# Editing a nanobody against a DUF1573 domain-containing protein

The target is a DUF1573 domain-containing protein from Kiritimatiellota: MMKRMVFLLAALLLPMLGKAVQGYKLVCDAPVYNFGTVDQTAVITNVFILRNEGDLTFPFKYIHTSCGCTKGRLEKRMIGPGEEVKLTAVYKAKNRSGRQKKSLRVIPMDSAEPAIVLYLEGFVNAP

The starting nanobody, numbered sequentially along its chain: DVQLQASGGGSVQAGGSLRLSCVASQNIFDNYTFGWYRQVPGSQRERVALIYKGVTIYAGSVEGRFTISRDNAKNSIYLQMNNLKPEDSAVYYCRAINNVSYWGQGTQVTVSS

Computed backbone of the complex, before any changes:
Amino acid sequence: MMKRMVFLLAALLLPMLGKAVQGYKLVCDAPVYNFGTVDQTAVITNVFILRNEGDLTFPFKYIHTSCGCTKGRLEKRMIGPGEEVKLTAVYKAKNRSGRQKKSLRVIPMDSAEPAIVLYLEGFVNAP
Amino acid sequence: DVQLQASGGGSVQAGGSLRLSCVASQNIFDNYTFGWYRQVPGSQRERVALIYKGVTIYAGSVEGRFTISRDNAKNSIYLQMNNLKPEDSAVYYCRAINNVSYWGQGTQVTVSS
């Protein structure tokens, strides 16, 4: 009895899981890193863990950042289905002050749209 | 705007070869991705091959048989198709991708048993 009801509930969920198969799909459990409050001497580094939950290889092209103060480096150029990779993001607070929110847009070879957008955010003390 | 003109399609027996060409109306810049896609009527257009700064990616169904290449001096992108199968029959489209996406007109490839 209970095993048959579990199968019926699983069957109702399968259509939603099937819609997640749409080529490559980059996900990150923690796409926003809050570096808190820092001084202008700070250099902030965070490692984002990205996973391809799709069934097509993700073809990395480049990372577009919102300012030259922020740089990102993706560990691999090709991310296979189910594979996890590291994206290292570096933010330099020099000559910045106030609230900061810096984006890193991960651009694939086969689209002008980012596959995922990551953020470094926080507050930089005035000198 | 980039305009793309694909050519080189045709009919061939299974096991044969074809070479598709795609000529761009402007100089091909290093920051563009180029690709070949194919479509059978009633289906979605599928990614066959990509090239960006010498890095190439292929669909699993064509890997080892198809080769994408580019010649910047001729503003051209190529798809060499070897060991063709009836399943490769489709309209083939070239694509250029930068901040926007540009598509060429299709060229028909028909592979008979």

Every structure and binding outcome here comes from computation rather than experiment.

## 1. What does p.Val55Ser + p.Ile57Lys do to the nanobody?

Computed binding goes down sharply from the template, the best design so far. In the template's CDR2, Val55 rests against target Arg77, and Ile57 against target Pro59, Met78 and Met109. The edited binder cannot be placed reliably. A small polar group and a positive charge probably suit this largely nonpolar patch poorly.

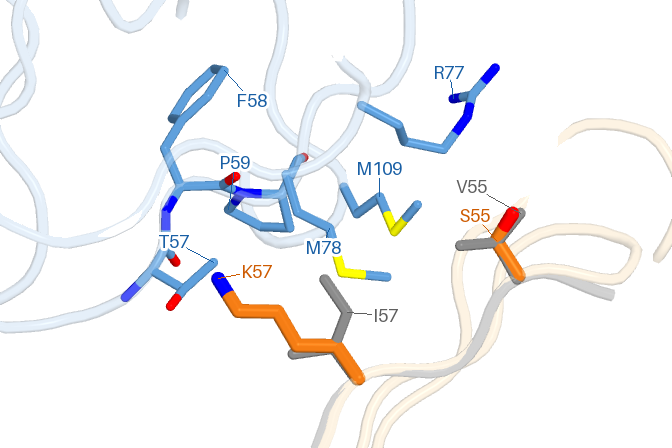
The edits p.Val55Ser + p.Ile57Lys are laid onto the template's pose near target Pro59, Arg77, Met78 and Met109, with old side chains gray, new ones orange and target residues blue. In every panel, a dashed line is a polar contact in that particular model; the text counts only contacts that most of the models share.

## 2. How does p.Tyr52Trp + p.Val55Ile compare?

It ranks better and becomes the template. In CDR2, Trp52 keeps the tyrosine's contacts with target Lys61 and Met109, while Ile55 retains target Arg77 and also reaches Met109. Both edits add nonpolar surface, which may better cover the methionine and the hydrocarbon stems of the charged residues. Their separate shares are unknown.

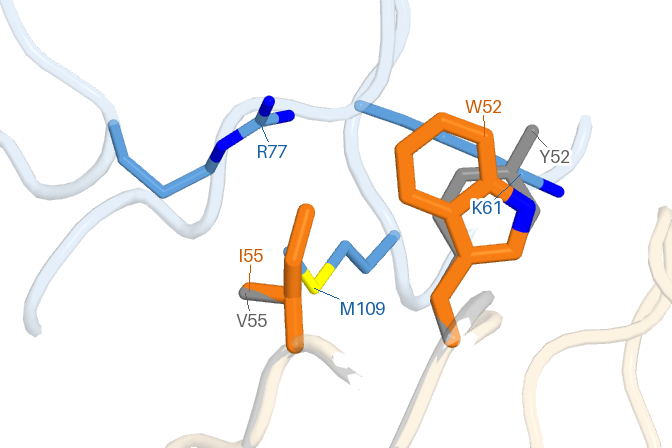
The edits p.Tyr52Trp + p.Val55Ile appear in the new pose with target Lys61, Arg77 and Met109.

## 3. What follows from p.Thr33Val + p.Ile55Leu?

Predicted affinity falls steeply. The template's Thr33, in CDR1, leans on target Met109 and hydrogen-bonds to its backbone, while Ile55 touches target Arg77 and Met109. No dependable pose emerges after the edits. Valine has threonine's shape without its hydroxyl, and leucine branches farther out than isoleucine, so either lost bonding or altered fit could be responsible.

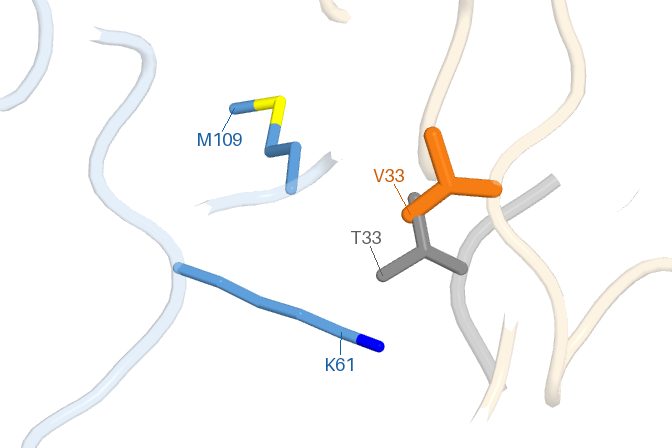
The edit p.Thr33Val is shown with target Lys61 and Met109.

## 4. Where does p.Leu50Arg + p.Asn98Tyr rank?

Far below the template. Leu50 in CDR2 normally lies against target Pro59 and Asp110, whereas Asn98 in CDR3 only grazes target Ala112. Arginine might seem a good partner for the aspartate, yet the model finds no convincing complex. A long, charged side chain may not fit the space leucine fills.

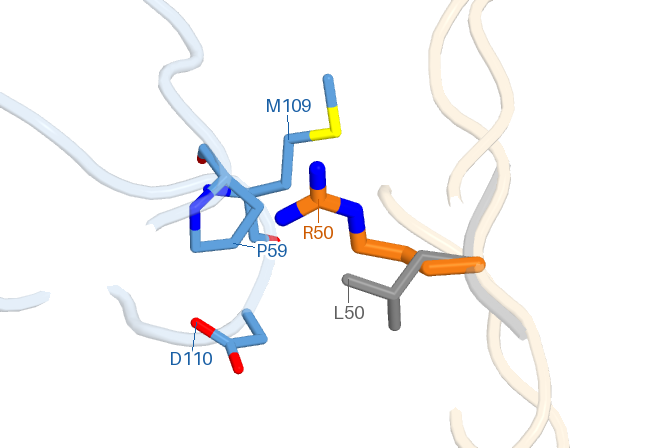
The edit p.Leu50Arg is laid onto the template's pose beside target Pro59, Met109 and Asp110.

## 5. What happens with p.Leu50Ser + p.Asn98Leu?

The design is much less likely to bind, by the model. The nanobody adopts a different pose, in which neither new residue keeps steady contact with the target. Serine is probably too small and polar to replace leucine against target Pro59 and Asp110, though the edit at position 98 may also contribute.

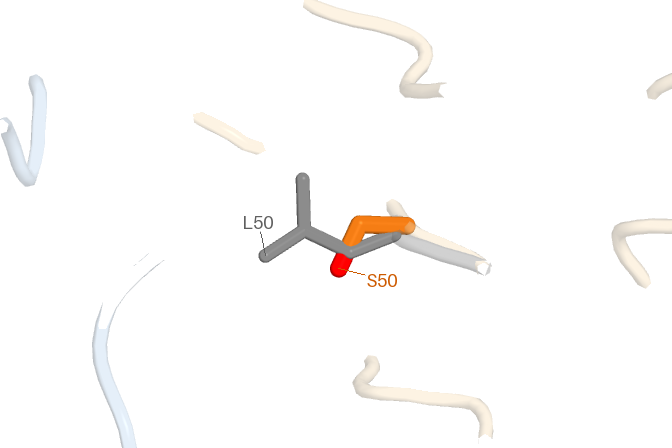
The edit p.Leu50Ser is shown in the new pose, with no target residue close enough to draw.

## 6. How does p.Leu50Lys + p.Arg95Ile fare?

It underperforms badly in silico. The edits replace Leu50, beside target Pro59 and Asp110, and Arg95 in CDR3, which hydrogen-bonds to the backbone of that same aspartate. The resulting pose is uncertain. Isoleucine's side chain cannot make that bond, but the recurring losses when Leu50 is replaced make the lysine a strong suspect.

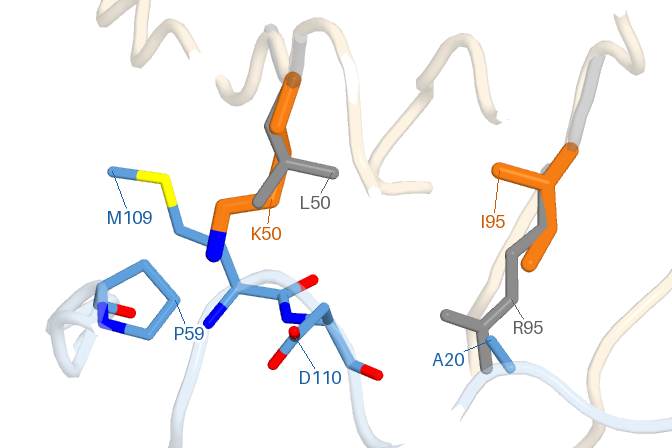
The edits p.Leu50Lys + p.Arg95Ile are laid onto the template's pose near target Ala20, Pro59, Met109 and Asp110.

## 7. What is the effect of p.Trp52Asp + p.Ile97Tyr?

Computed binding drops a long way. In the template, Trp52 covers target Lys61 and Met109, and Ile97 in CDR3 sits against target Asp110 and Ser111. The variant has no trustworthy pose. Aspartate could in principle pair with the lysine but gives up the broad ring, and tyrosine may crowd the target loop.

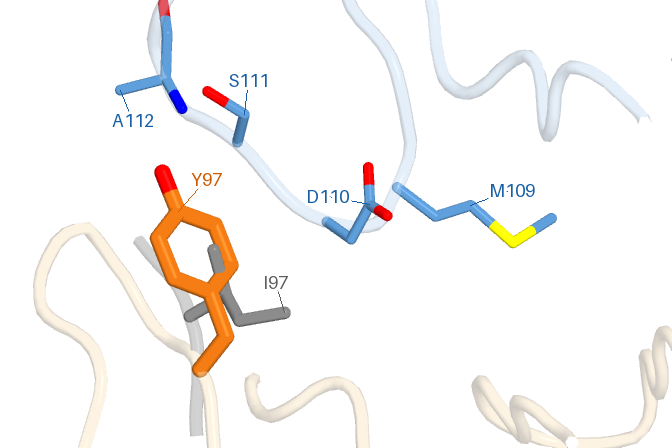
The edit p.Ile97Tyr is shown with target Met109, Asp110, Ser111 and Ala112.

## 8. What comes of p.Thr56Ile + p.Ile57Phe?

Predicted affinity rises, and this design becomes the template. In CDR2, Phe57 keeps target Met78 and gains target Thr57, giving up the isoleucine's contacts with Pro59 and Met109. Binder position 56 only brushes target Met78, before and after. Elsewhere, framework Arg47 trades target Leu56 for Pro59, and Trp52 loses target Met109. Aromatic rings often sit well against methionine, which may explain the gain, although neither edit is tested alone.

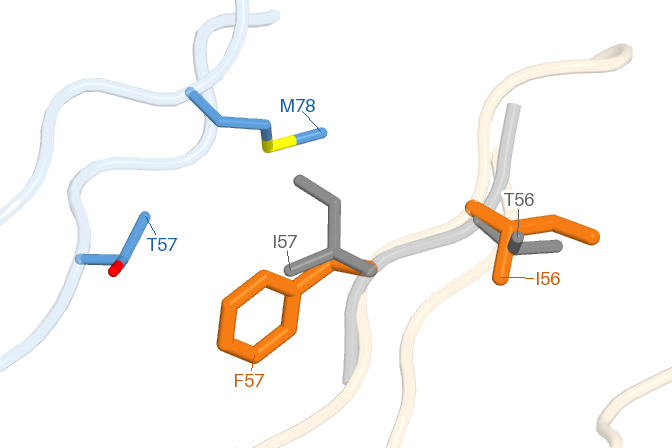
The edits p.Thr56Ile + p.Ile57Phe appear in the new pose with target Thr57 and Met78.

## 9. How does p.Trp52His + p.Phe57Leu perform?

It ranks far worse than the template. His52 keeps target Lys61 and adds Met109, while Leu57 keeps target Thr57 but swaps Met78 for Pro59. Binder Thr33 loses the hydrogen bond it makes to target Lys61 in the template, and Arg47 leaves target Pro59. Shrinking both aromatic residues seems to loosen the surrounding interface.

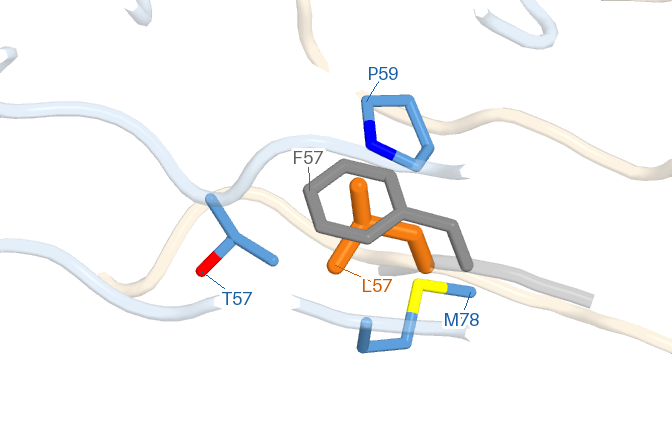
The edit p.Phe57Leu is shown with target Thr57, Pro59 and Met78.

## 10. What does p.Trp52Glu + p.Phe57Tyr change?

By the model, binding becomes far less likely. Trp52 had rested on target Lys61, and Phe57 on target Thr57 and Met78, but the new binder cannot be positioned with any certainty. Tyrosine preserves the ring at position 57, so suspicion falls on glutamate, which echoes the aspartate of design 7.

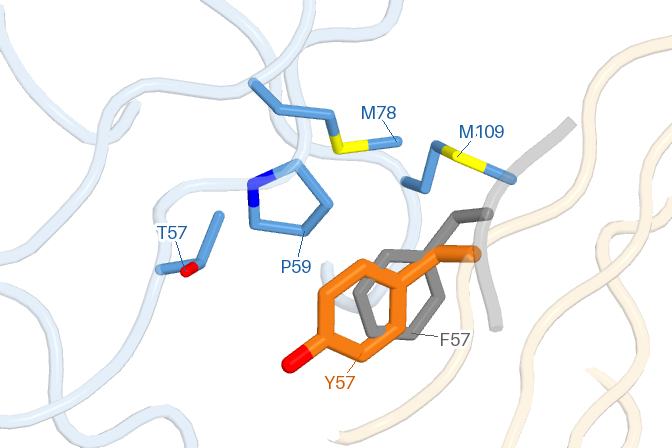
The edit p.Phe57Tyr is shown with target Thr57, Pro59, Met78 and Met109.

## 11. How does p.Ile56Tyr + p.Phe57Tyr compare?

Computed binding is about level, and the template stays. Tyr57 meets target Thr57 and Met78 as phenylalanine does, Tyr56 remains at the fringe of Met78, and Trp52 regains target Met109. Position 57 apparently has room for a hydroxyl, which strengthens the case against glutamate in design 10.

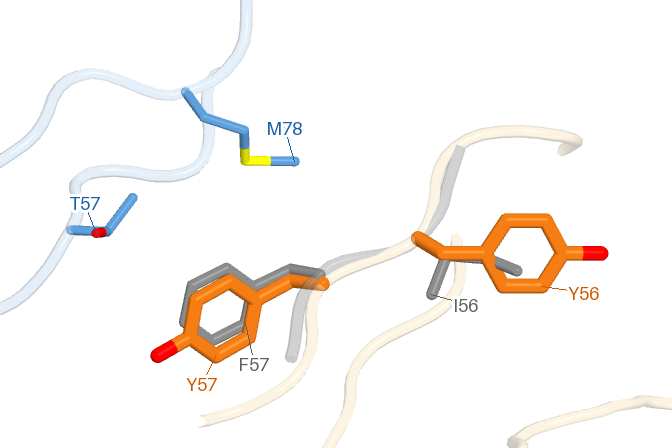
The edits p.Ile56Tyr + p.Phe57Tyr are shown with target Thr57 and Met78.

## 12. What results from p.Trp52His + p.Asn99Ser?

Predicted affinity falls. His52 still touches target Lys61, and Ser99 in CDR3 skims target Ala112 just as asparagine did. The unchanged partners do not explain the loss, though histidine's smaller, more polar ring may cover the lysine less well. The drop is milder than in design 9, suggesting that Leu57 carried its own cost there.

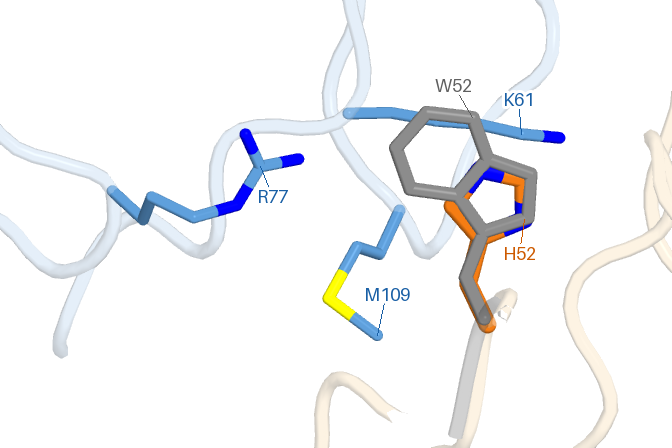
The edit p.Trp52His is shown with target Lys61, Arg77 and Met109.

## 13. Where does p.Leu50Arg + p.Phe57Leu land?

It ranks much worse, with no credible pose. In this template, Leu50 nestles among target Pro59, Met109 and Asp110, and Phe57 lies on target Thr57 and Met78. Putting a charge at the first site and removing the ring from the second could each do harm, and both edits have already appeared in low-ranking designs.

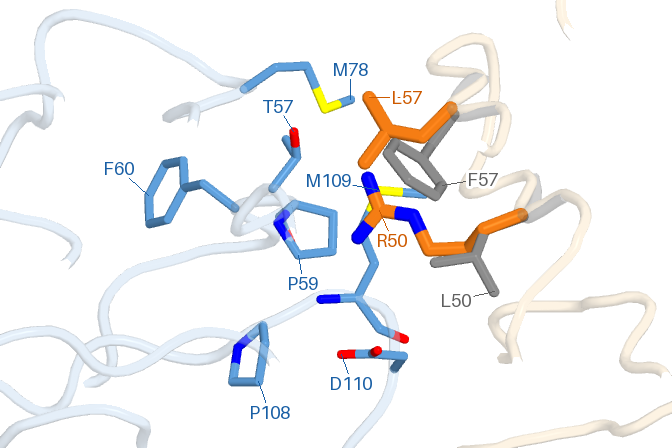
The edits p.Leu50Arg + p.Phe57Leu are laid onto the template's pose near target Thr57, Pro59, Met78, Met109 and Asp110.

## 14. What does p.Trp52Gly + p.Ile55Arg do?

The design underperforms the template by a wide margin in silico, and its pose is unresolved. Glycine leaves no side chain to cover target Lys61. Arginine replaces an isoleucine that touched target Arg77 and Met109, so it probably brings like charges together as well.

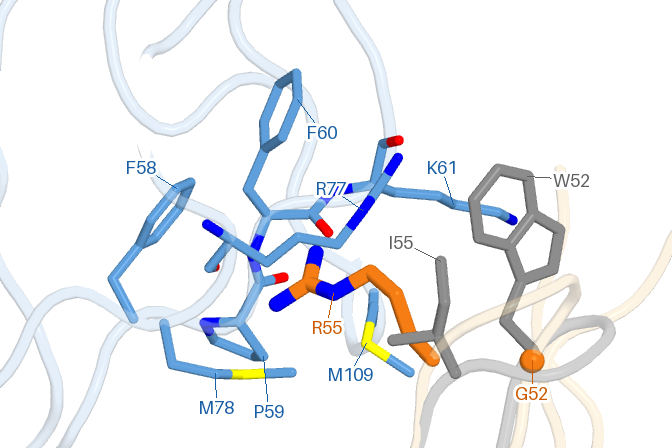
The edits p.Trp52Gly + p.Ile55Arg are laid onto the template's pose near target Lys61, Arg77 and Met109.

## 15. How does p.Asn31Lys + p.Trp52His fare?

Computed binding goes down. Position 31 in CDR1 hydrogen-bonds to target Lys61 through its own backbone, so the bond survives the edit. His52 also stays against Lys61. The resemblance to design 12 points to the smaller ring as the shared cost, although an added positive charge near the target lysine may matter too.

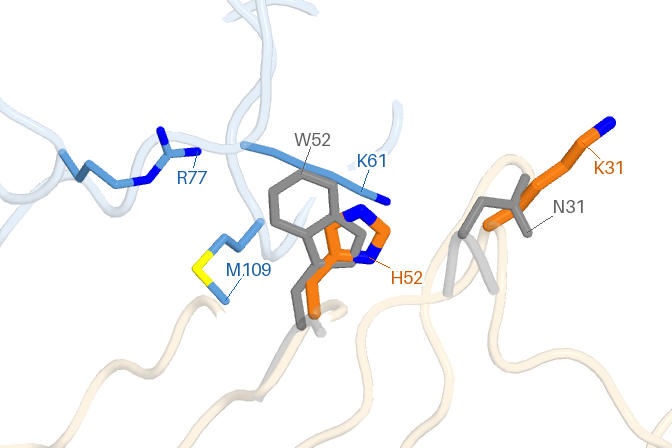
The edits p.Asn31Lys + p.Trp52His are shown with target Lys61, Arg77 and Met109.

## 16. What happens with p.Ile51Phe + p.Trp52Glu?

Predicted affinity falls heavily, and the model settles on no reliable arrangement. Ile51 in CDR2 hardly reaches target Met109, so a bulkier residue there might mainly disturb the binder's own loop. Once again, an acid at position 52 appears to be a poor substitute for tryptophan against target Lys61.

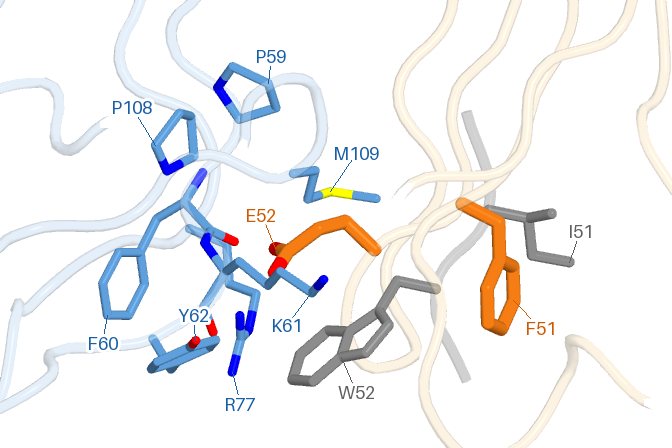
The edits p.Ile51Phe + p.Trp52Glu are laid onto the template's pose near target Pro59, Lys61, Tyr62 and Met109.

## 17. What is the effect of p.Arg95Tyr + p.Val100Phe?

The ranking is essentially unchanged, so the template is kept. Tyr95 takes over arginine's hydrogen bond to the backbone of target Asp110, suggesting that a positive charge is unnecessary here. In CDR3, Val100 only grazed target Ala112, and Phe100 has no lasting target contact. Binder Leu50 loses target Pro59 with no evident net cost.

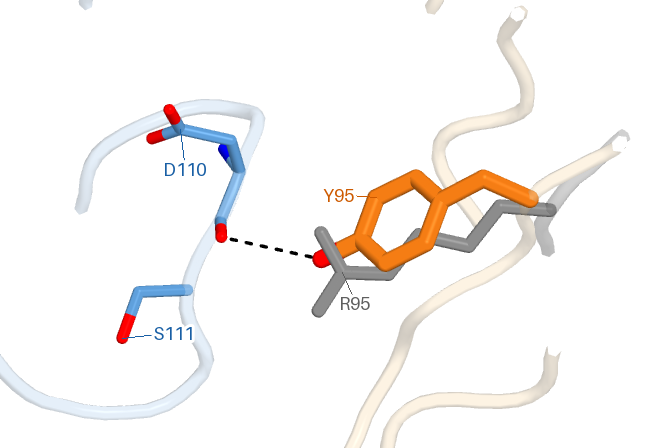
The edit p.Arg95Tyr is shown with target Asp110 and Ser111.

## 18. How does p.Leu50Ile + p.Ile97Phe perform?

This design is far less likely to bind, by the model. Ile50 keeps target Pro59 and Met109 but loses Asp110, while Phe97 adds target Ala112 to Asp110 and Ser111. The pose shifts, and although Trp52 gains target Met109, Thr33 loses its bond to target Lys61 and Arg47 leaves target Pro59. Different branching at position 50 or extra bulk at 97 may push the binder out of register.

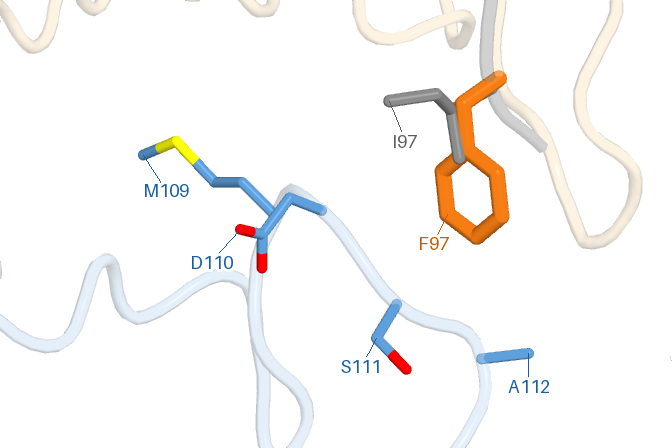
The edit p.Ile97Phe appears in the new pose with target Met109, Asp110, Ser111 and Ala112.

## 19. What comes of p.Phe57Tyr + p.Val100Pro?

It outperforms the template in silico, and both edits are kept. Tyr57 holds target Thr57 and Met78 and extends to Pro59. Pro100 loses valine's faint touch on target Ala112, and Arg95 no longer bonds to the backbone of target Asp110. Tyrosine's wider reach may help, or proline may stiffen CDR3. Since Tyr57 brought no gain alongside Tyr56 in design 11, it cannot take sole credit.

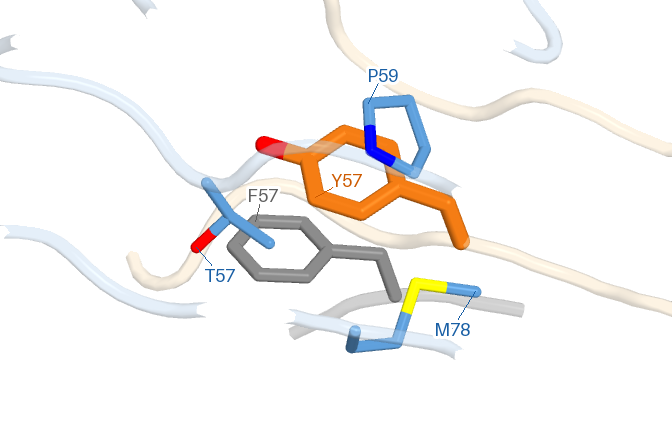
The edit p.Phe57Tyr is shown with target Thr57, Pro59 and Met78.

## Which design ranks highest, and what does this target want?

Design 19 is the overall best and ranks far above the start, with a confidently predicted interface. It carries p.Tyr52Trp + p.Val55Ile + p.Thr56Ile + p.Ile57Tyr + p.Val100Pro.

Its sequence is: DVQLQASGGGSVQAGGSLRLSCVASQNIFDNYTFGWYRQVPGSQRERVALIWKGIIYYAGSVEGRFTISRDNAKNSIYLQMNNLKPEDSAVYYCRAINNPSYWGQGTQVTVSS

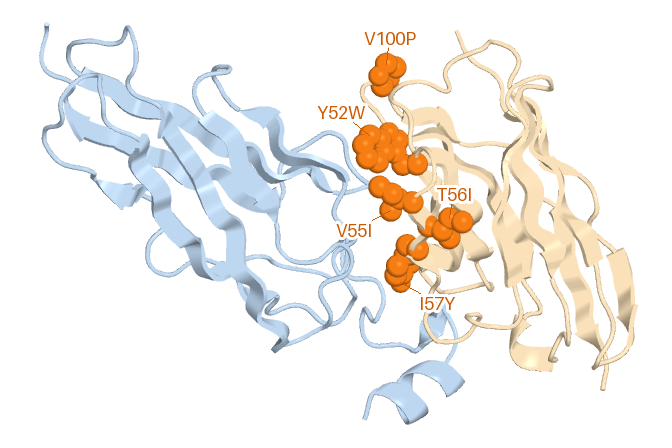
The final complex shows the target in pale blue, the binder in pale orange and the side chains that differ from the start as orange spheres.

The predictions favor a nonpolar and aromatic CDR2. That means Leu50 against target Pro59, Met109 and Asp110, and a large ring at 52, here tryptophan against target Lys61 and Tyr62. It also means isoleucine at 55 against target Arg77 and Met109, and tyrosine or phenylalanine at 57 over target Thr57 and Met78.

Polar contacts surround this patch in the final model. Binder Thr33 hydrogen-bonds to target Lys61 and the Met109 backbone, and the backbone of binder Asn31 also bonds to Lys61. Framework Arg47 forms a salt bridge with target Asp110 and bonds to the target's Thr57 backbone, while framework Gln44 bonds to the backbone of target Leu17. In CDR3, Ile97 fits against target Asp110 and Ser111. Binder positions 56, 95 and 100 appear more permissive.

Because every design pairs two edits, the warnings are inferences. The predictions disfavor replacing Leu50, shrinking the ring at 52, putting a ring at 97, and introducing charge at 50, 52, 55 or 57, even where an opposite charge on the target lies close by.